The target is the probable Fe(2+)-trafficking protein.

Target sequence: MQRIIFCEYEQRDTEGLDFVPYPGELGQKIFACIGKVGWAAWLVHQTMLINENRLSPRNPSHRAFLEEELNKFLFERRVAKPEGYIEPDA

Starting nanobody (VHH), numbered sequentially along the chain: EVQLVESGGGVVQPGGSLRLSCAASGFTTPPLMMYWYRQAAGIERELIASIFGDDFPNYVDSVKGRFTISRDNSENTMYLQMNSLRAEDTGLYYCAALRILDARRGISSVYWGQGTLVTVSS

A model of the two together, with the target as the first chain:
Amino acid sequence: MQRIIFCEYEQRDTEGLDFVPYPGELGQKIFACIGKVGWAAWLVHQTMLINENRLSPRNPSHRAFLEEELNKFLFERRVAKPEGYIEPDA
Amino acid sequence: EVQLVESGGGVVQPGGSLRLSCAASGFTTPPLMMYWYRQAAGIERELIASIFGDDFPNYVDSVKGRFTISRDNSENTMYLQMNSLRAEDTGLYYCAALRILDARRGISSVYWGQGTLVTVSS
Repeated sequence: MQRIIFCEYEQRDTEGLDFVPYPGELGQKIFACIGKVGWAAWLVHQTMLINENRLSPRNPSHRAFLEEELNKFLFERRVAKPEGYIEPDA
Repeated sequence: EVQLVESGGGVVQPGGSLRLSCAASGFTTPPLMMYWYRQAAGIERELIASIFGDDFPNYVDSVKGRFTISRDNSENTMYLQMNSLRAEDTGLYYCAALRILDARRGISSVYWGQGTLVTVSS
């Protein structure tokens, strides 16, 4: 089922995910607000964070760190639209 | 051809345990994300657990502390250990896997299993 959403990460209308990609209320927000490109970009970024910070899956604070970084990456990036804003390539 | 096959469902009393398996075949490289969903009668399919890579899990609050997702890439199998089962855990449990084909273009595929039934009844 194909649907178009406004992606908060890309700041444009784009194709949304076909499934909820993350558990809980945050997952519902991602499903509603983040497109396929944004989610894929997060997964690549998460791999880098795990490797560079040597994160352990058994450490609850490391898992909380990843969730906090998810929010920053997808929703809190400063993609301001100053004078001269240029639309990203499709 | 990619296939996901769930097993391990059954009937169990409240407080009991079950271990679900999701056997994956046909992947040339392990999928980056794998998931467990469940669907109770009259309710939309709910994502209850996900695992990134080999070992970074996330859960909905209703199953935290009771359910454990894990993955064994040497067997291409994902598991869901379900402890302290409750009547509301009754439903059809699906595994899913996400394969990213081209991250920059957002090209990906999601694959679903057929489901395995879990019934928790007194």

All structures and binding effects here are computed predictions, not measurements.

## Positions 58 and 98

Problem: What happens when p.Asn58Asp + p.Leu98Glu puts acidic side chains into the binder's CDR2 and CDR3?

Solution: Predicted affinity falls sharply, and the starting nanobody remains the incumbent. Binder Asn58 originally hydrogen-bonds to target Tyr22 and rests against Tyr22 and Pro23, while binder Leu98 meets target Phe19. The variant cannot be placed reliably on the target. Burying charge against these rings may be costly, but neither substitution is tested alone.

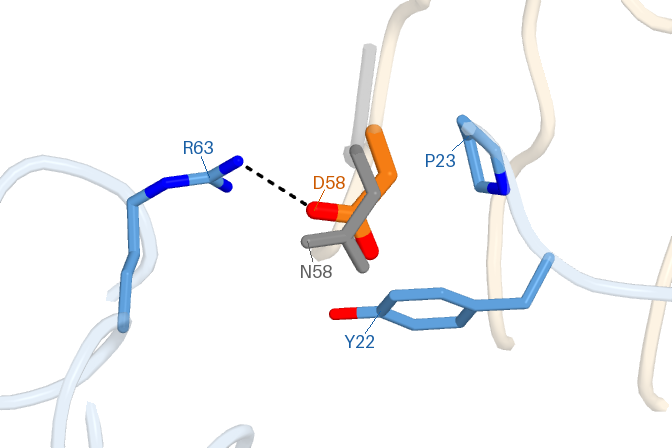
The p.Asn58Asp site, with the old side chain gray, the new one orange, and target Tyr22, Pro23 and Arg63 blue. Each close-up shows one of several predicted models, with close polar atoms joined by dashes; the description keeps to bonds found in a majority of the models.

## Position 109

Problem: How does p.Ser109Asp in CDR3 affect the complex?

Solution: Computed binding is about the same, so the incumbent stays. Neither serine nor aspartate makes a lasting contact with the target, which probably explains why a new charge is tolerated here.

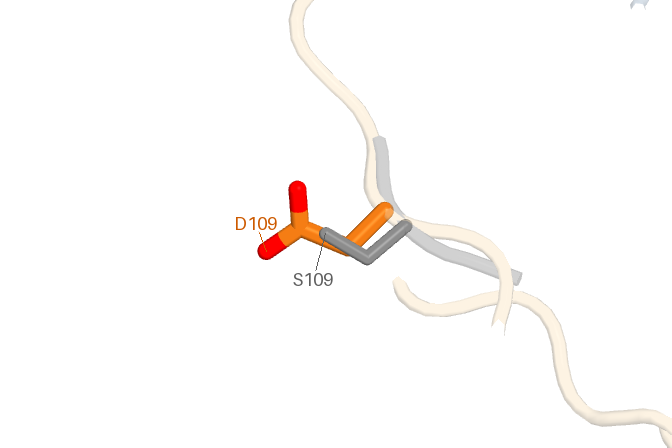
The p.Ser109Asp site, with no target residue near enough to draw.

## Position 98

Problem: What follows from shortening a CDR3 side chain with p.Leu98Ala?

Solution: Computed binding goes down, and leucine is retained. Leucine lies against target Phe19, whereas alanine's lone methyl group hardly reaches it. Nonpolar contact with this ring appears to help hold the complex together.

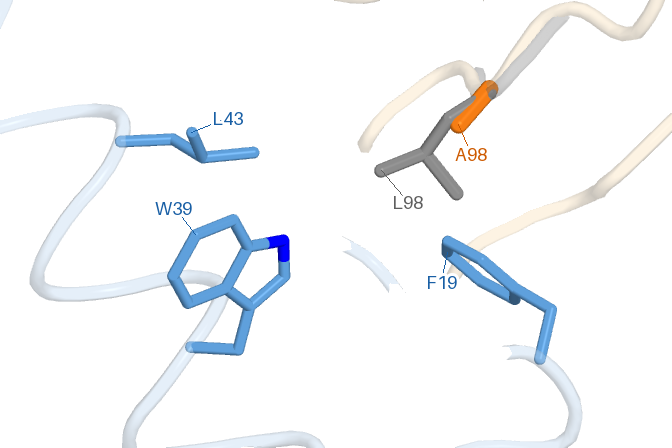
The p.Leu98Ala site beside target Phe19, Trp39 and Leu43.

## Position 57

Problem: What does p.Pro57Leu do in the binder's CDR2?

Solution: It is predicted to impair binding and is dropped. The proline's packing against target Arg63 gives way to a hydrogen bond from the leucine backbone. Elsewhere, binder Ser50 loses target Pro23, and binder Asn58 loses its hydrogen bond to target Tyr22. Proline restricts the backbone, so it may hold the loop in a shape that supports those contacts.

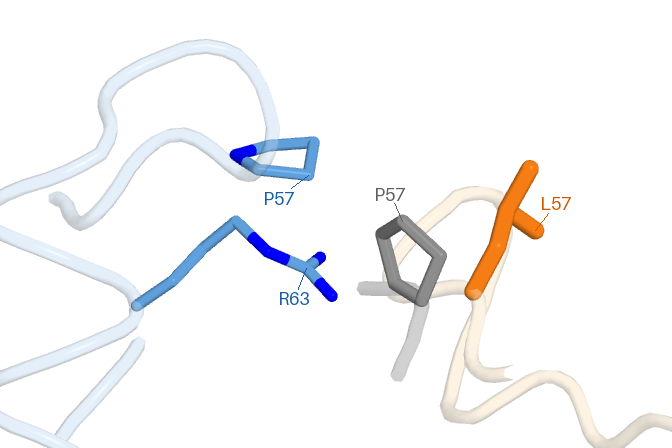
The binder substitution p.Pro57Leu, with the target's own Pro57 and Arg63.

## A ring at position 98

Problem: How does the aromatic substitution p.Leu98Tyr fare in CDR3?

Solution: Predicted affinity rises, and this design becomes the incumbent. Where leucine meets only target Phe19, tyrosine also reaches Leu17, Trp39 and Leu43. Its broad ring probably fills this aromatic and aliphatic patch more completely, consistent with alanine doing worse than leucine.

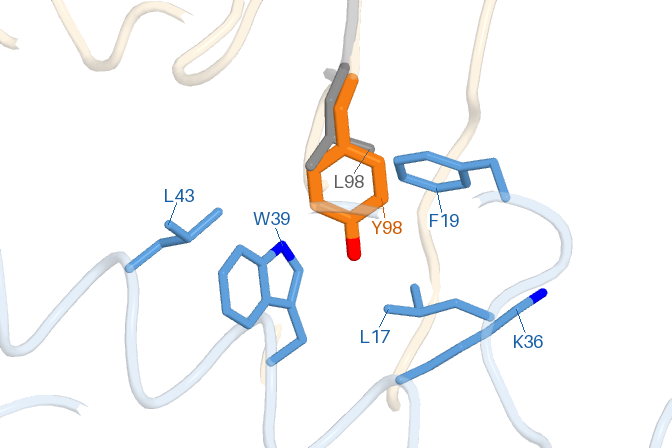
The p.Leu98Tyr site among target Leu17, Phe19, Lys36, Trp39 and Leu43.

## Position 52

Problem: What is the effect of adding a hydroxyl in CDR2 with p.Phe52Tyr?

Solution: The substitution is predicted to destabilize the complex, so phenylalanine stays. Both rings contact Leu43, Gln46, Thr47 and Ile50 on a target helix, and tyrosine adds hydrogen bonds to the backbone and side chain of Thr47. Binder Tyr98 meanwhile loses target Leu17. The new bonds may not repay the cost of stripping water from the hydroxyl and fitting it into the interface.

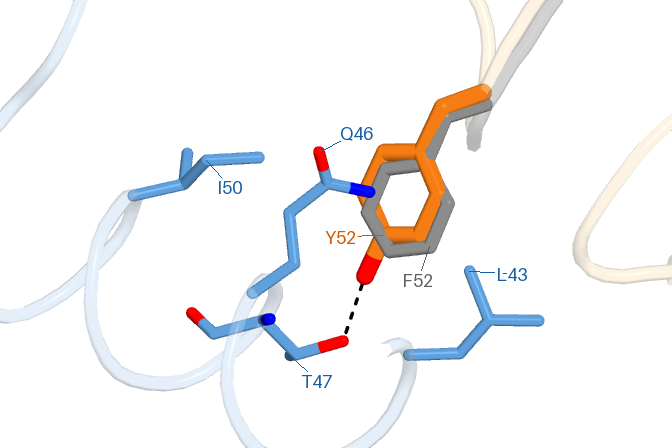
The p.Phe52Tyr site facing target Leu43, Gln46, Thr47 and Ile50.

## A branched chain at position 52

Problem: What if p.Phe52Ile makes the same CDR2 residue aliphatic?

Solution: Computed binding goes down steeply, and the incumbent is kept. Of phenylalanine's partners on the target helix, isoleucine retains only Gln46. Binder Tyr35 also loses its hydrogen bond to the backbone of target Pro21, while binder Ser50 and Tyr98 lose target Pro23 and Leu17, respectively. Hydrophobicity alone seems insufficient without the ring's reach and flat shape.

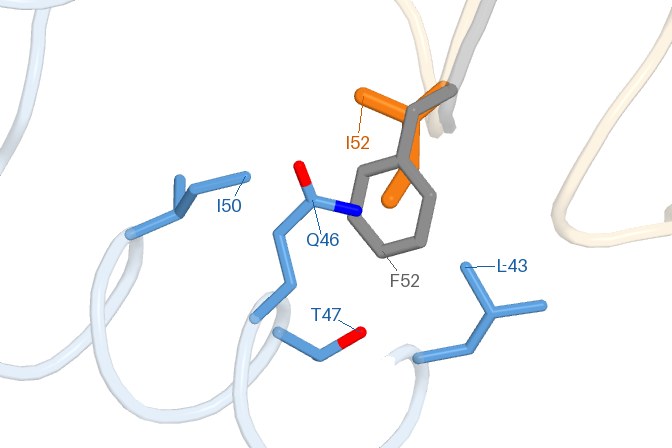
The p.Phe52Ile site with target Leu43, Gln46, Thr47 and Ile50.

## Position 59

Problem: Does removing a different CDR2 ring, through p.Tyr59Leu, change the prediction?

Solution: Predicted affinity holds roughly level, and the substitution is not adopted. Tyrosine and leucine both merely graze target Pro23, so this ring appears to contribute little to the interface.

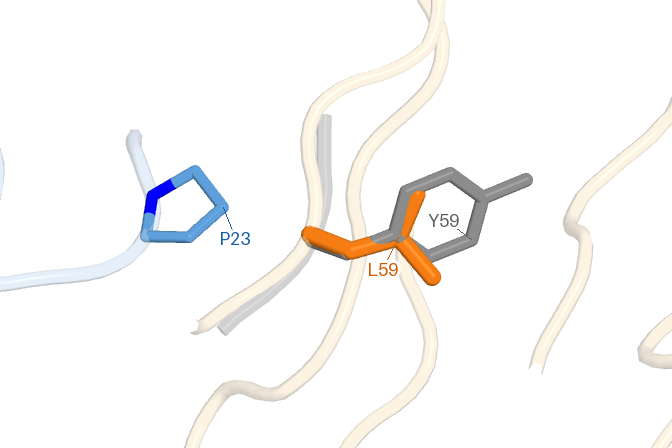
The p.Tyr59Leu site near target Pro23.

## Positions 59 and 110

Problem: What comes of p.Tyr59Ile + p.Val110Tyr, spanning CDR2 and CDR3?

Solution: The pair is predicted to impair binding severely and is discarded. Binder residue 59 still only brushes target Pro23. Binder Tyr110 keeps valine's contact with target Phe19 and adds Asp18. However, binder Tyr35 loses its hydrogen bond to target Pro21, and binder Ser50 and Tyr98 part from target Pro23 and Leu17. The larger residue may disturb the surrounding fit, though its effect cannot be separated from isoleucine's.

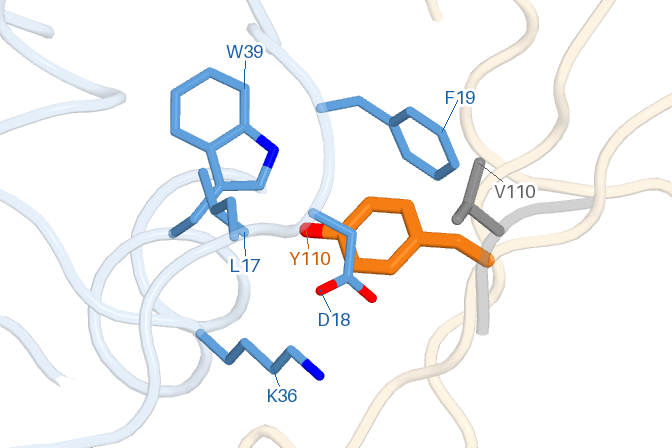
The p.Val110Tyr site with target Leu17, Asp18, Phe19, Lys36 and Trp39.

## Position 105

Problem: How does trading a CDR3 charge for a hydrocarbon, in p.Arg105Ile, turn out?

Solution: Computed binding is essentially unchanged, and arginine stays. Either side chain makes only glancing contact with target Val37. Added hydrophobicity probably offers little unless the side chain settles against the target.

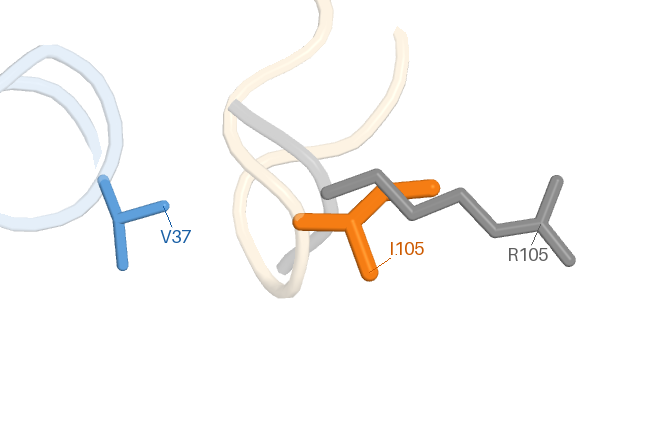
The p.Arg105Ile site near target Val37.

## Position 108

Problem: What does p.Ser108Arg in CDR3 do to the complex?

Solution: Predicted affinity falls a long way, leaving the incumbent in place. Serine lightly touches target Lys36, while arginine finds no stable partner, perhaps because the positive charges repel. Contacts also rearrange elsewhere. Binder Tyr35 switches its hydrogen bond from target Pro21 to Trp39, and binder Leu47 and Ser50 lose target Val20 and Pro23. New contacts from binder Tyr37 and Tyr98 to target Phe19 and the Asp18 backbone apparently do not compensate.

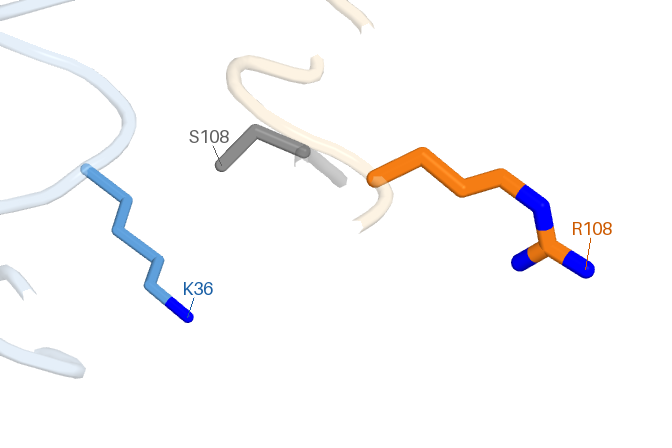
The p.Ser108Arg site beside target Lys36.

## Positions 98 and 105

Problem: How does CDR3 respond to p.Tyr98Ile + p.Arg105Gln?

Solution: This design is predicted to destabilize the complex greatly and is set aside. Binder Ile98 keeps target Phe19 but gives up Leu17, Trp39 and Leu43, and binder Met33 also loses target Leu43. Glutamine, like arginine, just skims target Val37. The contacts suggest that losing the ring matters more, although the substitutions are not tested separately.

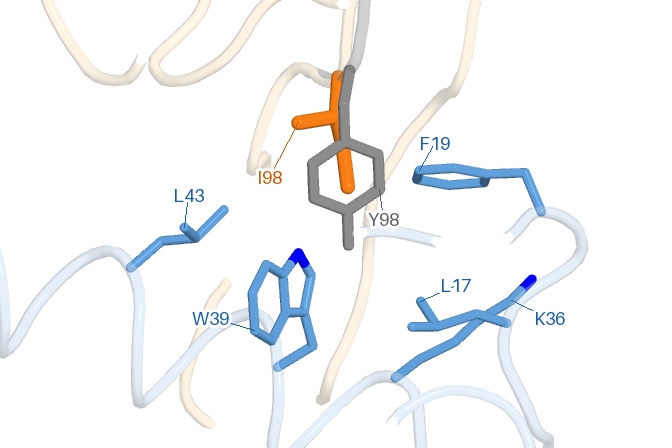
The p.Tyr98Ile site among target Leu17, Phe19, Lys36, Trp39 and Leu43.

## Threonine at position 108

Problem: What difference does the extra methyl group of p.Ser108Thr make in CDR3?

Solution: Predicted affinity stays about where it is, and serine is kept. Threonine has the same faint contact with target Lys36, though binder Tyr98 loses target Leu17. A small, neutral side chain seems easier to accommodate here than arginine.

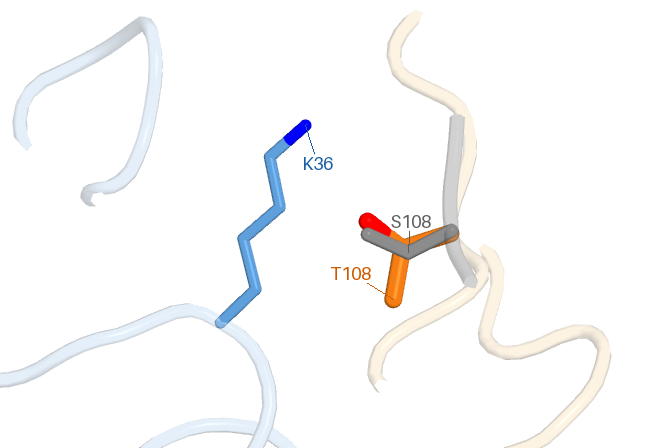
The p.Ser108Thr site beside target Lys36.

## Positions 52 and 108

Problem: What results when p.Phe52Gln + p.Ser108Trp removes a ring from CDR2 and adds one to CDR3?

Solution: Computed binding goes down drastically, so neither substitution is kept. In the incumbent, binder Phe52 covers the target helix between Leu43 and Ile50, and binder Ser108 grazes target Lys36. The variant has no dependable binding orientation, so its contacts cannot explain the result. A flexible polar chain at 52, extra bulk at 108, or both could be responsible.

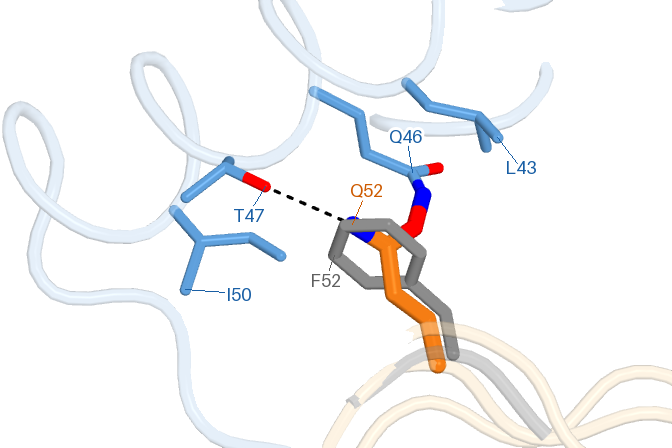
The p.Phe52Gln site with target Leu43, Gln46, Thr47 and Ile50.

## Positions 106 and 107

Problem: What happens with the adjacent CDR3 substitutions p.Gly106Leu + p.Ile107Thr?

Solution: Computed binding goes up, and both pass into the new incumbent. Glycine scarcely reaches target Lys36 and Val37, whereas leucine settles onto Val37, Ala40 and Ala41. Binder residue 107 has no persistent contact in either form. The gain comes even though binder Tyr98 and Ile100 lose target Leu17 and Leu43, respectively. Leucine plausibly suits this helical patch of small nonpolar residues, but the credit belongs to the pair.

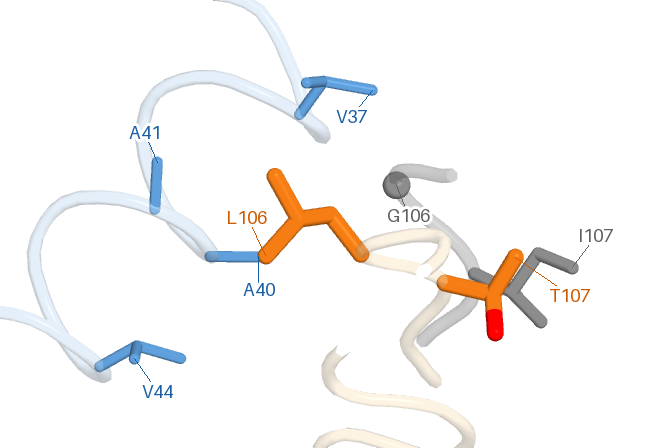
The p.Gly106Leu + p.Ile107Thr sites, with the old binder overlaid on the new pose, beside target Val37, Ala40, Ala41 and Val44.

## Position 56

Problem: What does enlarging a CDR2 ring with p.Phe56Trp do?

Solution: It is predicted to stabilize the complex, and this design takes over as incumbent. Tryptophan preserves phenylalanine's contacts with target Ile50, Leu55, Ser56, Pro57 and Leu66, and extends to Arg63. Binder Met33 also gains target Trp39. The indole probably fills this largely nonpolar site better while offering a broad face to the arginine.

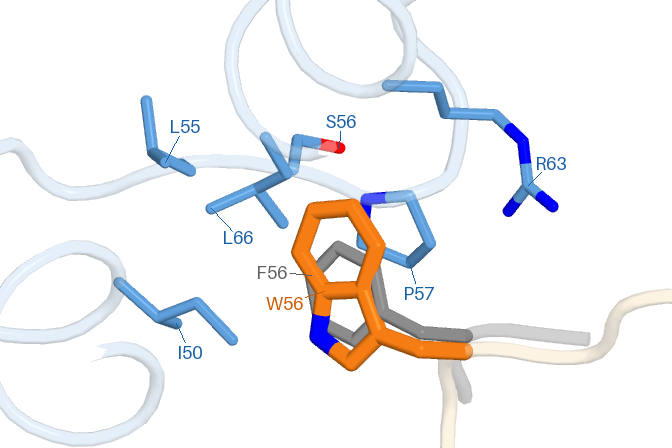
The p.Phe56Trp site among target Ile50, Leu55, Ser56, Pro57, Arg63 and Leu66.

## Positions 52 and 56

Problem: How does CDR2 fare with the smaller side chains of p.Phe52Leu + p.Trp56Phe?

Solution: Predicted affinity falls heavily, and the incumbent stands. Binder Leu52 holds only target Gln46, and binder Phe56 no longer reaches target Arg63. Binder Met33 and Ser50 lose target Trp39 and Pro23, and the hydrogen bond from binder Tyr35 to target Pro21 disappears. Both substitutions probably contribute, since one reverses a gain and the other echoes the contact losses of isoleucine at 52.

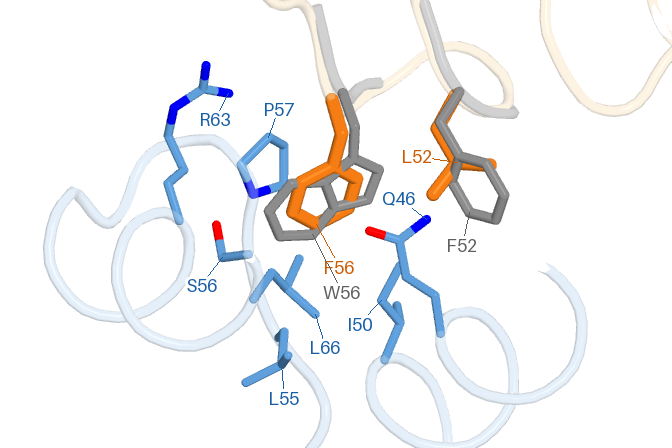
The p.Phe52Leu + p.Trp56Phe sites with target Gln46, Ile50, Leu55, Ser56, Pro57, Arg63 and Leu66.

## Position 35

Problem: What is the effect of exchanging rings in CDR1 with p.Tyr35His?

Solution: The substitution is predicted to impair binding greatly, so tyrosine remains. Tyrosine lies against target Phe19 and Pro21 and hydrogen-bonds to the Pro21 backbone, while the shorter histidine hardly reaches Pro21. The binder shifts: its Met33 loses target Trp39 and Leu43, its Leu32 moves from target Leu43 to Ile50, and its Tyr37 and Phe52 pick up target Phe19 and Pro57. Tyrosine's length and hydroxyl may therefore help set the overall orientation.

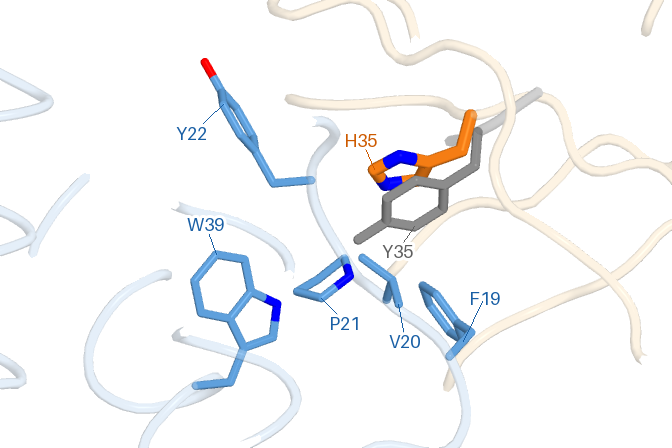
The p.Tyr35His site with target Phe19, Val20, Pro21, Tyr22 and Trp39.

## Another pairing of 52 and 108

Problem: What does p.Phe52Ile + p.Ser108Phe do across CDR2 and CDR3?

Solution: Computed binding goes down, and the incumbent is retained. Binder Ile52 keeps target Gln46 and Ile50 but loses Leu43 and Thr47. Binder Phe108 meets target Lys36 and Ala40, where the incumbent's serine has no stable contact. Binder Tyr37 and Ile100 gain target Phe19 and Val44, but binder Met33 loses target Trp39, and binder Tyr35 loses target Phe19 and its hydrogen bond to Pro21. The drop is milder than for p.Phe52Ile alone, hinting at partial compensation, although the incumbents differ.

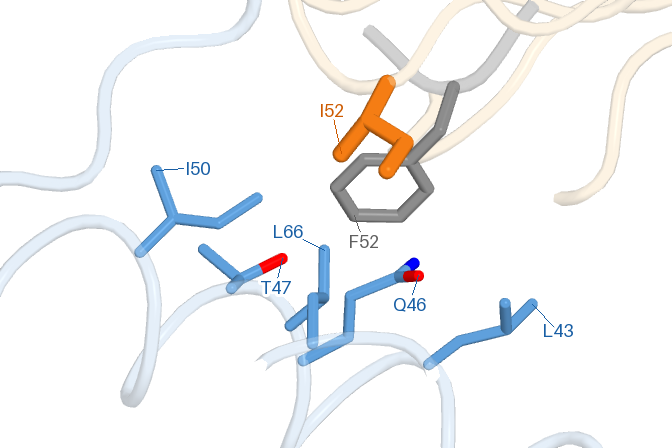
The p.Phe52Ile site with target Leu43, Gln46, Thr47, Ile50 and Leu66.

## What the predictions favor

The best design overall carries p.Phe56Trp + p.Leu98Tyr + p.Gly106Leu + p.Ile107Thr, and its predicted affinity is far above that of the starting nanobody.

Final sequence: EVQLVESGGGVVQPGGSLRLSCAASGFTTPPLMMYWYRQAAGIERELIASIFGDDWPNYVDSVKGRFTISRDNSENTMYLQMNSLRAEDTGLYYCAAYRILDARRLTSSVYWGQGTLVTVSS

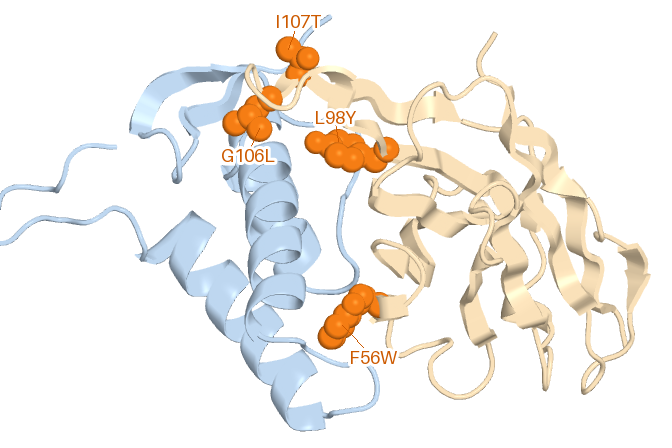
The whole final complex, with the target pale blue, the binder pale orange and side chains that differ from the start as orange spheres.

The predictions favor aromatic binder residues fitted to the target's nonpolar patches. These are phenylalanine at 52 against the target helix from Leu43 to Ile50, tryptophan at 56 reaching from target Ile50 to Arg63 and Leu66, and tyrosine at 98 against target Phe19, Trp39 and Leu43. Tyrosine at 35 adds a hydrogen bond to the target's Pro21 backbone. Around these rings, the preferred binder keeps proline at 57 and pairs leucine at 106, covering target Val37, Ala40 and Ala41, with threonine at 107.

The predictions argue against an aliphatic residue or an added hydroxyl at binder position 52, smaller side chains at 35, 56 or 98, and arginine at 108. They also disfavor acids at 58 and 98 together, and isoleucine at 59 combined with tyrosine at 110. The single substitutions at peripheral positions 59, 105 and 109 make little difference. Added contacts alone are a poor guide, because computed binding tends to go up only when they leave the packing of binder Phe52 and the hydrogen bond of binder Tyr35 intact.